# Editing a nanobody against a Rhizobacter DUF4440 protein

A tryptophan set in a loop was the most distinctive residue of this site on a DUF4440 domain-containing protein from an unclassified Rhizobacter. Nearby lay several phenylalanines and a helix bearing serine and lysine. All structures and effects described here came from computer prediction, not from measurement.

Target sequence: MTPDAWNFPSADERQRIDAVLETYTSSVSAGDSQRFESQLLDLKIPFSGVWSELPASANLVTIQDYAGFRKSIFESGKQFKQRFSNIRIEQVGSVAQVSLDYETALKDAAFDGKGWKVLHLLKVDGRWKIASEFFTRYPR

Starting nanobody, numbered sequentially rather than by an antibody scheme: QVQLVESGGGLVQVGGSLRLSCVVSGSDFSNSDVGWYRQAPGKRREMVADIFYFGFRDYAGSVKGRFTISRDNAKKTSYLQMNNVKPEDTGVYYCRLNSDGTYWGQGTQVTVSS

This is the structural model for those sequences.
């Protein structure tokens, strides 16, 4: 890393942020809303995005907070699995931005396609918390 | 007040096609999950298809590959495209909305004739 790159985490901060991301996917996969919510700054944070469709006129634009995610992921009666890859982290002080690829499927199904997700994190009382999420799906 | 109004039901021949519509009012439709359920006489209501606010779709095994759920958030409408219908697809089809609660429409009858 060059000396003029101020926006990268230390190894320790990277590990702490990685733990948040691991809790994200493991909680989704376990259906554990309480554990998932422990990583959130607030239950009313943005969870917004666009789900790409073909044709483009069918794209679903969502302006939503966490309550919608909770209802769909934890309260729908469906069991999901999720994994992250290609994680990139930028951090300055108590603010971090994370971008990543994600895959979601029903527990007994194969993953089918990838999405891209951006998270904003804030460090509060020594702990990283998720403050917002934006998501979309890669074109096929 | 949340209201769901299904339409598009009717008589369809085996192998034919039919499109159901569910128009939603009084809710934040674009941020809600929408589903289609059906009930044959003497049977329990069963899931046919769900579409989540983030676009993920789930189908009952018996309709996968034949039915397609979609939504138009600008029109607050969900569609169920039923292709290659079979006699076992006969029943009352209900729209379901998951928003600040769970809401159901009144249903639309689909009858598949040979």
């Amino acid at each position: 890393m060059t000396p003029d790159a101020w926006n990268f985490p230390s190894a320790d901060e990277r590990q702490r942020i990685d733990a948040v991301l691991e809790t994200y996917t493991s909680s989704v996969s376990a259906g554990d809303s309480q554990r998932f919510e422990s990583q959130l700054l607030d239950l009313k944070i943005p969870f917004s995005g666009v789900w790409s469709e073909l044709p483009a006129s069918a794209n679903l634009v969502t302006i939503q907070d966490y309550a919608g995610f909770r209802k769909s992921i934890f309260e729908s009666g469906k069991q999901f699995k999720q994994r992250f890859s290609n994680i990139r982290i930028e951090q300055v002080g108590s603010v971090a931005q994370v971008s990543l690829d994600y895959e979601t499927a029903l527990k007994d199904a194969a993953f089918d396609g990838k999405g891209w997700k951006v998270l904003h994190l804030l460090k509060v009382d020594g702990r990283w918390k998720i403050a917002s999420e934006f998501f979309t799906r890669y074109p096929r | 007040q949340v209201q769901l109004v299904e339409s598009g039901g009717g008589l369809v021949q085996v192998g034919g096609s039919l499109r159901l519509s569910c128009v939603v009012s009084g809710s934040d439709f674009s941020n809600s999950d929408v589903g289609w359920y059906r009930q044959a006489p003497g049977k329990r209501r069963e899931m046919v298809a769900d579409i989540f606010y983030f676009g993920f779709r789930d189908y009952a095994g018996s309709v996968k590959g034949r039915f397609t759920i979609s939504r138009d958030n600008a029109k607050k409408t969900s569609y169920l495209q039923m292709n290659n219908v079979k006699p076992e697809d006969t029943g009352v089809y209900y729209c379901r909305l998951n928003s600040d609660g769970t809401y159901w429409g009144q249903g639309t009858q689909v009858t598949v004739s040979s």

The tryptophan, target W51, initially lay against nanobody F54 in CDR2. From the same loop, F52, Y53 and F56 covered neighbouring target surface, D50 and D58 formed salt bridges with target K78, and R57 paired with target E53. The starting design served as the first running best, and every edit below was made in the nanobody.

## Y53->F and G101->N

The candidate with Y53->F and G101->N ranked lower than the start. In CDR2, Y53 had rested on target Q64, G68, F69 and S72 and hydrogen-bonded to the F69 backbone. Phenylalanine kept the packing but, having no hydroxyl, lost that bond. N101 in CDR3 made no lasting contact, so the missing hydroxyl was a plausible cause. Neither edit was kept.

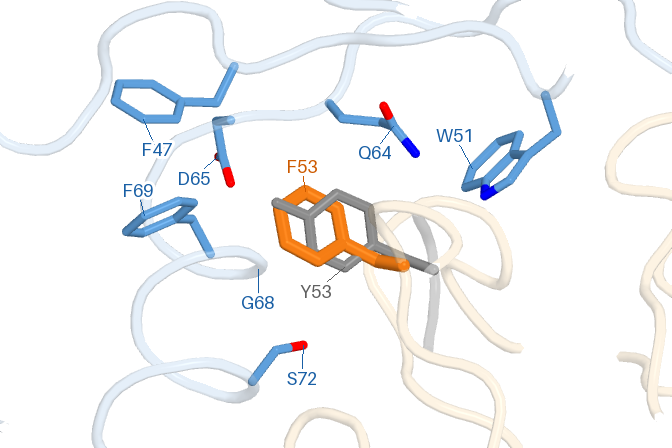
Y53->F near target Q64, G68, F69 and S72, with the old side chain in gray, the new one in orange and target residues in blue. Only one of the repeated predictions is pictured each time, with dashes for its possible hydrogen bonds; the text follows the consensus of the predictions, so the two can differ.

## D33->E and F52->D

D33->E and F52->D came out far behind in the prediction and were dropped. D33 in CDR1 had hydrogen-bonded to target S72, while F52 had spanned target S72, S76, K78 and F80. The candidate could not be placed reliably. A longer acid may have fitted poorly at 33, or aspartate may have been too short to cover the surface at 52.

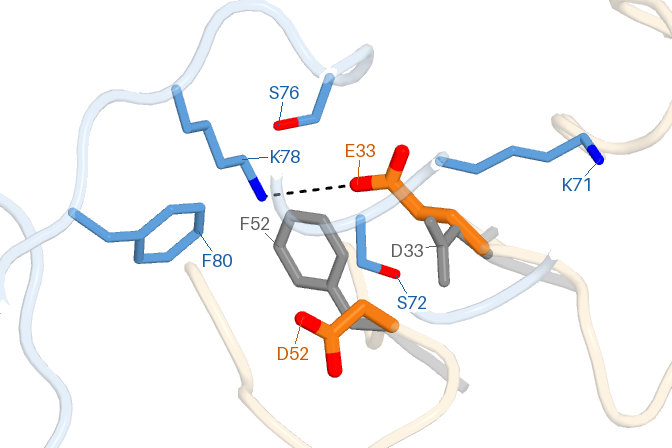
F52->D and D33->E with target K71, S72, S76, K78 and F80.

## F52->L, R57->N and D100->I

Together, F52->L, R57->N and D100->I were predicted to weaken binding greatly. They removed the ring beside target F80, the charge paired with target E53, and a CDR3 acid that only grazed target K71. With no dependable model of the complex, these losses could not be weighed separately. The start remained the running best.

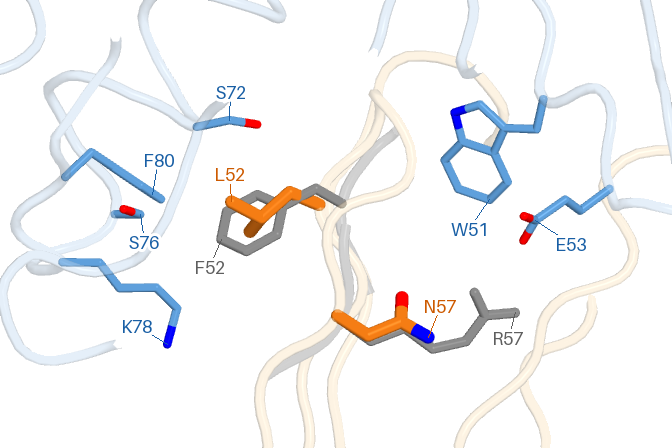
F52->L and R57->N with target E53, S72, K78 and F80.

## D33->N and D100->S

D33->N with D100->S was predicted to be deleterious and was set aside. N33 still hydrogen-bonded to target S72 but no longer packed against it, and nanobody F54 lost touch with target I73. S100, like the aspartate, just brushed target K71. Removing two negative charges near that lysine may have reduced electrostatic attraction.

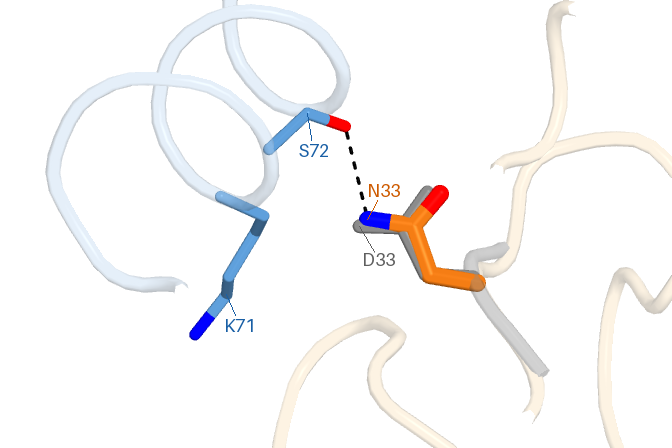
D33->N beside target K71 and S72.

## S30->E, I51->D and Y53->I

The candidate carrying S30->E, I51->D and Y53->I ranked much lower, and none of these edits survived. Its binding position was uncertain. S30 had only skimmed target T62, whereas Y53 had offered a broad ring to target Q64, G68, F69 and S72. I51 had made no regular target contact, but this position usually faces the nanobody core, where a charge could disturb CDR2.

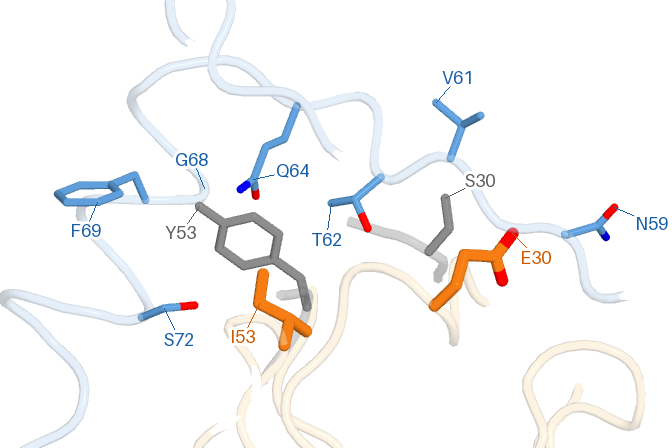
Y53->I and S30->E with target T62, Q64, G68, F69 and S72.

## N31->S and N98->D

N31->S and N98->D came out ahead in the prediction and gave a new running best. In CDR1, serine preserved asparagine's hydrogen bond to the target I63 backbone and added one from its own backbone to target Q64. Nanobody S30 gained bonds to target V61 and T62, suggesting that the smaller neighbour let the loop settle closer.

D98 in CDR3 touched target K71 less than N98 had, although its charge complemented the lysine. Elsewhere, nanobody framework R71 came to rest on target W51, and Y53 left target G68 and F69. Credit belonged to the pair of edits.

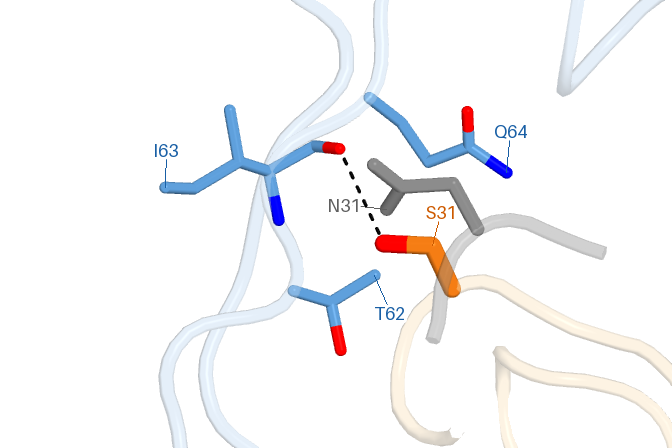
N31->S beside target T62, I63 and Q64.

## D28->N and D33->I

D28->N and D33->I were expected to hurt considerably and were discarded. In the running best, D33 formed a salt bridge with target K71 as well as its hydrogen bond to target S72. Isoleucine lay against target K71, S72 and S76 but could make neither polar interaction, apparently a poor exchange. N28 lost a marginal contact with target I63, and nanobody S30 and S31 gave up their bonds to target V61, T62 and I63.

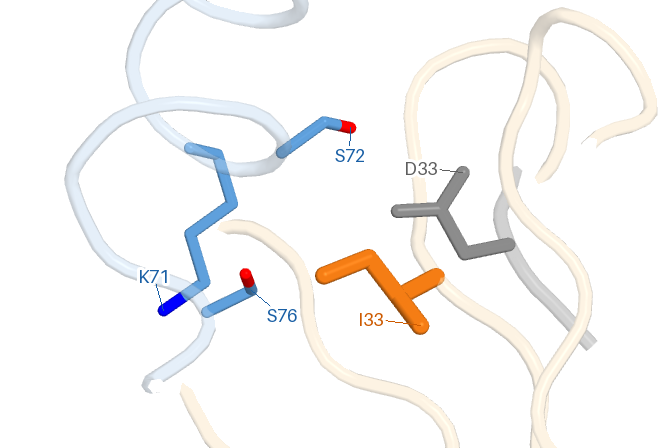
D33->I beside target K71, S72 and S76.

## S31->G and F56->L

The combination of S31->G and F56->L was predicted to strengthen binding and became the running best. Glycine kept only the backbone hydrogen bond to target Q64, which needed no side chain. In CDR2, leucine retained phenylalanine's contacts with target T104, A105 and L106 but not F80, while nanobody Y53 returned to target F69. More contacts were lost than gained, so they did not readily explain the improvement.

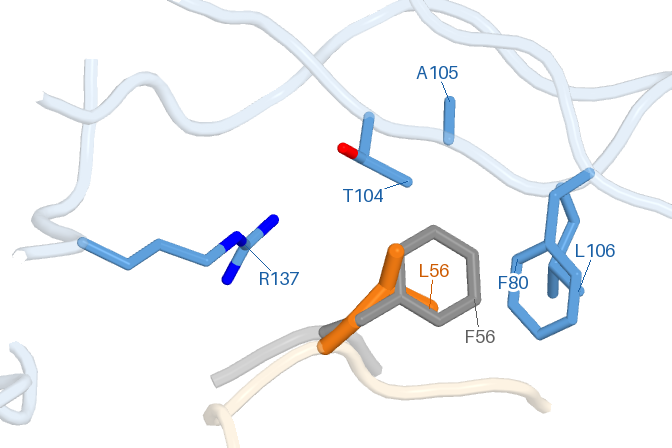
F56->L with target F80, T104, A105 and L106.

## G31->N, F52->N and T102->D

G31->N, F52->N and T102->D fell far behind the running best in the prediction and were not retained. N31 leaned on target Q64 but lost the backbone bond. N52 hydrogen-bonded to target S72, yet gave up the ring's packing on target S72, K78 and F80. Position 102 in CDR3 stayed clear of the target. Nanobody R57 also ended up near target R137, a potentially repulsive pairing.

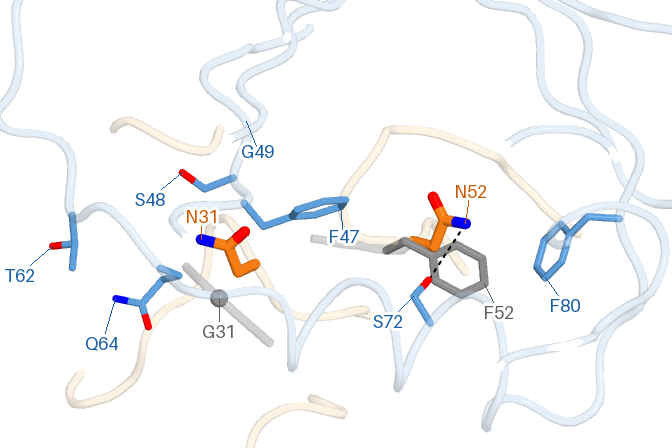
F52->N and G31->N with target T62, Q64, S72 and F80.

## G31->S, F52->R and S99->G

The candidate with G31->S, F52->R and S99->G ranked higher and took over as the running best. S31 maintained the backbone bond to target Q64. R52 exchanged aromatic packing for a hydrogen bond to the target S72 backbone, despite approaching the like-charged target K78. Nanobody D50 and D58, both paired with that lysine, may have offset the repulsion.

In CDR3, G99 made a backbone hydrogen bond to target K71, which serine had scarcely reached. Either new bond could have contributed.

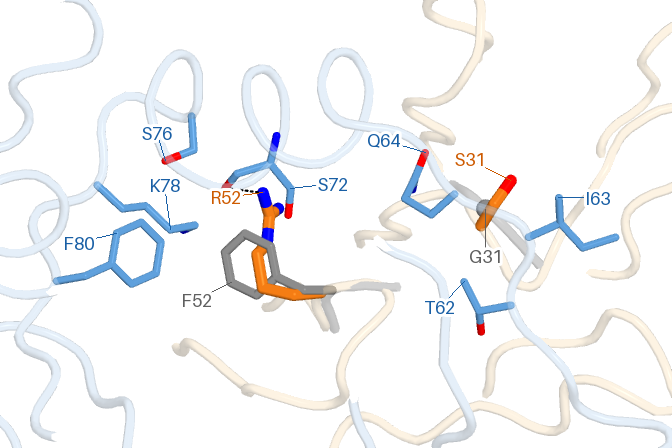
F52->R and G31->S with target Q64, S72, K78 and F80.

## F54->N and G55->S

F54->N with G55->S was predicted to be strongly deleterious, leaving the running best unchanged. F54 had nestled against target I73 and F135, a hydrophobic patch ill suited to a small amide. The nanobody adopted a different pose, with N54 grazing target E22 and S55 lacking glycine's light contact with target W51. Loss of the ring, or of glycine's flexibility in the CDR2 turn, could have caused the move.

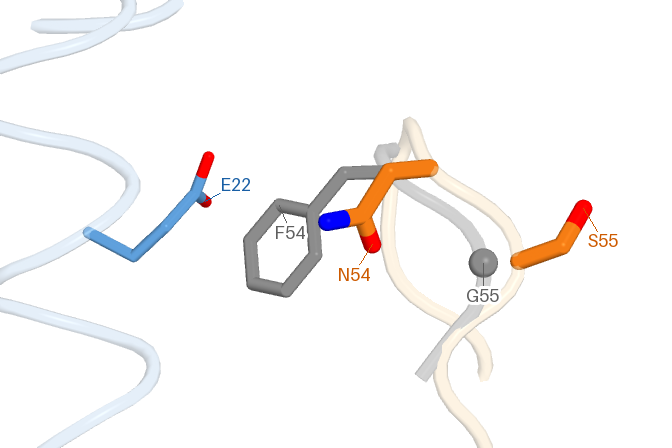
F54->N and G55->S with target E22, the earlier nanobody overlaid on the new pose.

## S31->N, R52->L and L56->F

S31->N, R52->L and L56->F were expected to hurt substantially and were rejected. As before, asparagine at 31 touched target Q64 without the backbone bond, and nanobody S30 lost its bond to target T62. L52 reached target F80 but could not replace arginine's bond to target S72. F56 held target F80, A105 and L106 while losing T104. The added hydrophobic contact seemingly failed to repay the lost hydrogen bonds.

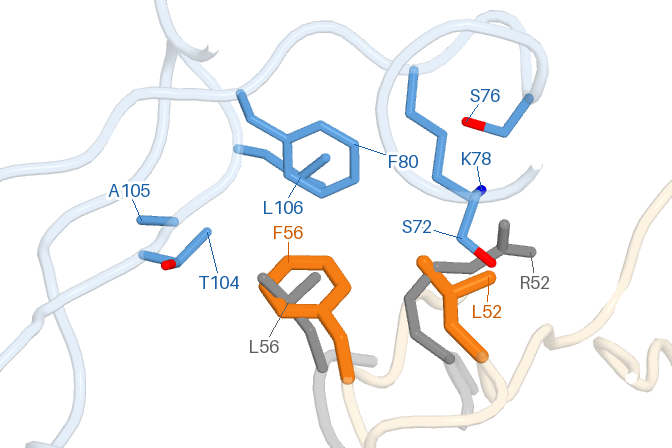
L56->F and R52->L with target S72, F80, T104, A105 and L106.

## S30->Y, D58->N and G99->R

The prediction put S30->Y, D58->N and G99->R far behind, with no trustworthy pose, so none was carried forward. Tyrosine added bulk where S30 had bonded to target V61 and T62. Asparagine removed the charge behind D58's salt bridge with target K78, and arginine introduced a positive charge where G99 had met target K71. Any of these could have been costly.

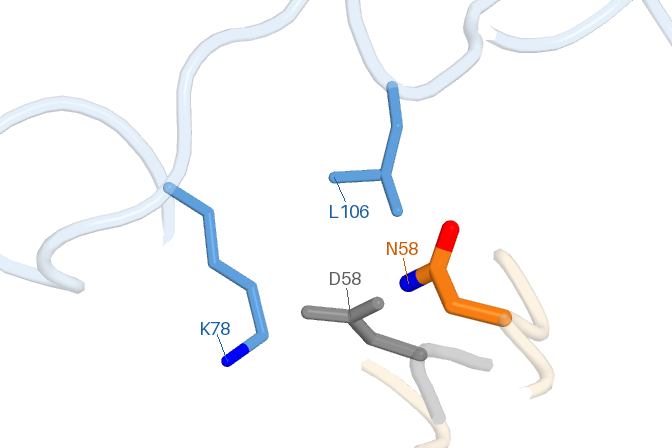
D58->N beside target K78 and L106.

## Y53->F and G55->S

Pairing Y53->F with G55->S was predicted to weaken binding markedly, and both edits were abandoned. Phenylalanine kept tyrosine's contacts with target S72 and F135 but traded T62 and Q64 for F69. S55 packed on target W51 and hydrogen-bonded to target E53. However, nanobody S31 lost its bond to target Q64, and nanobody R71 left W51. The local gains apparently came at the expense of the wider fit.

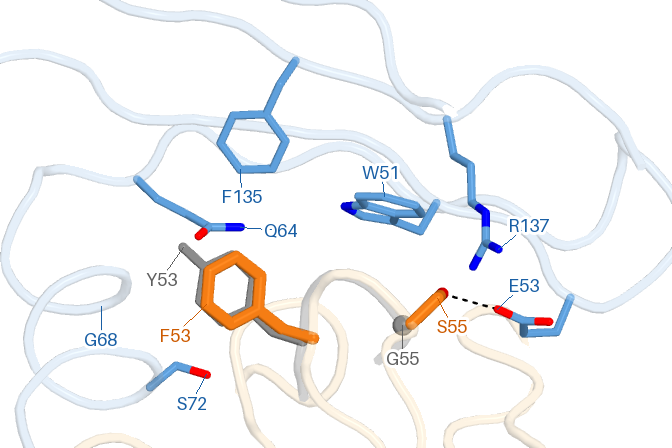
Y53->F and G55->S with target W51, E53, Q64, S72 and F135.

## D28->H, F54->L and L56->F

D28->H, F54->L and L56->F ranked far lower and were not adopted. No reliable complex emerged. D28 had been peripheral, near target I63, and phenylalanine at 56 had been accommodated in earlier designs. Suspicion therefore fell on position 54, where leucine may not have matched the ring's fit against target I73 and F135.

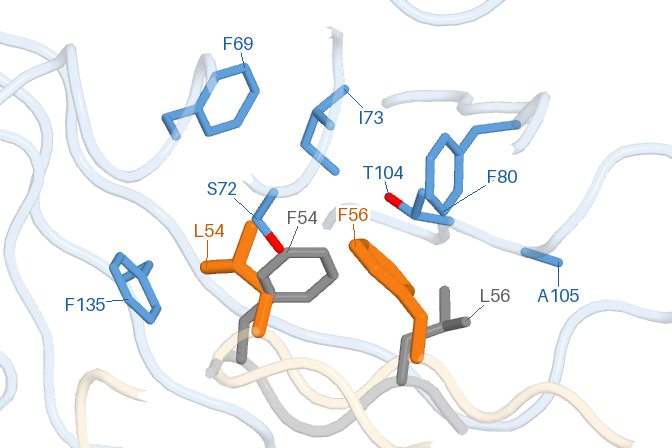
L56->F and F54->L with target I73, F80, T104, A105 and F135.

## Y53->T and L56->I

A large loss in binding was predicted for Y53->T with L56->I, so the running best stood. T53 hydrogen-bonded to target W51, T62, Q64 and S72, largely through backbone atoms, but lacked tyrosine's packing, including that on target F135. Isoleucine, which branches nearer the backbone than leucine, kept target F80 and T104 but missed A105 and L106. Nanobody S31 and G99 also lost their backbone bonds. New hydrogen bonds alone were thus a poor guide to the outcome.

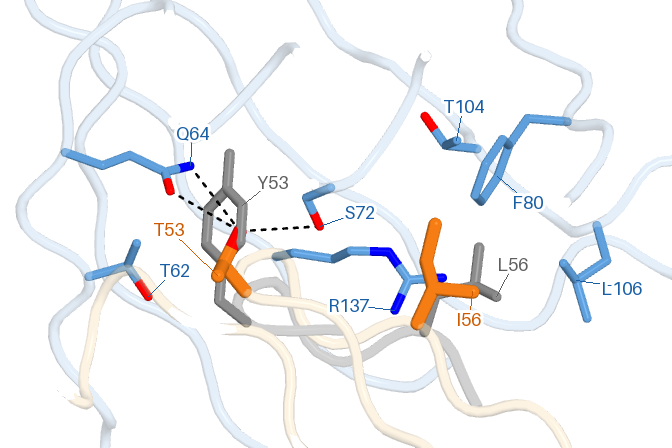
Y53->T and L56->I with target T62, Q64, S72, F80, T104 and L106.

## Y53->D and R57->K

The candidate bearing Y53->D and R57->K came out far behind in the prediction and was also dropped. Its placement was too uncertain to read contacts from. Aspartate put a short, charged group where tyrosine had covered target T62, Q64, S72 and F135. Lysine conserved the charge that had paired with target E53, making position 53 the likelier source of trouble.

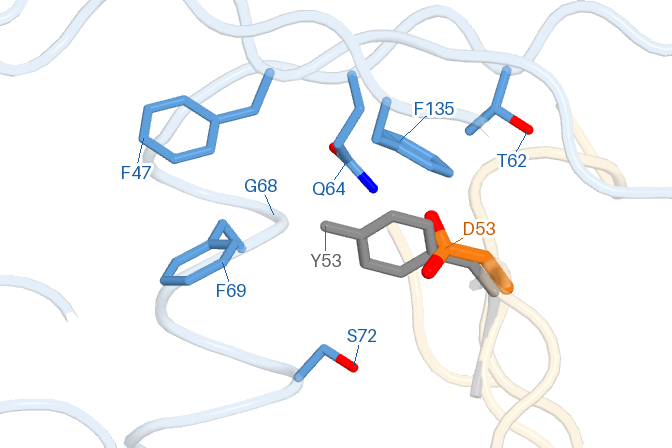
Y53->D with target T62, Q64, S72 and F135, the candidate overlaid on the earlier design's pose.

## What the target wanted from a binder

The overall best design carried N31->S, F52->R, F56->L, N98->D and S99->G. It ranked far higher than the start, and its interface was predicted with confidence.

Final nanobody: QVQLVESGGGLVQVGGSLRLSCVVSGSDFSSSDVGWYRQAPGKRREMVADIRYFGLRDYAGSVKGRFTISRDNAKKTSYLQMNNVKPEDTGVYYCRLDGDGTYWGQGTQVTVSS

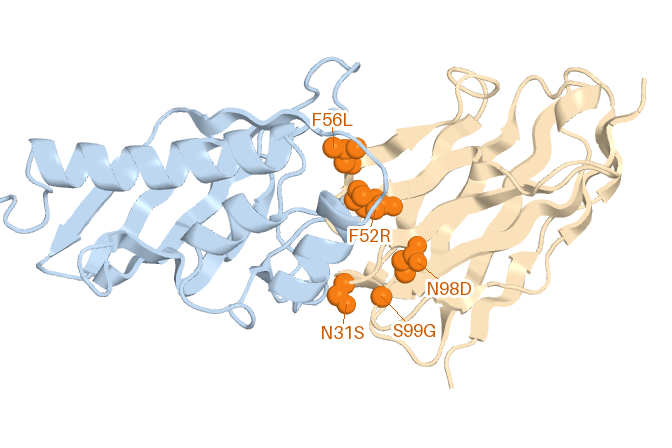
The final complex, with the target in pale blue, the nanobody in pale orange and side chains that differ from the start as orange spheres.

Because edits always came in groups, preferences at single positions remained inferences. The predictions favored a hydrophobic centre in CDR2: Y53 and F54 against target F135 and its neighbours, and L56 over target F80, T104, A105 and L106. Around it they favored complementary charges, with D50 and D58 facing target K78 and R57 facing target E53, while framework R71 rested on target W51.

Target S72 was best served by D33 and a long side chain at 52, with arginine in the top design. Small residues at nanobody 30, 31 and 99 appeared to allow backbone hydrogen bonds to target V61, T62, Q64 and K71.

The predictions disfavored candidates that replaced D33, Y53, F54 or G55, returned asparagine to 31, put leucine, aspartate or asparagine at 52, or neutralized R57 or D58.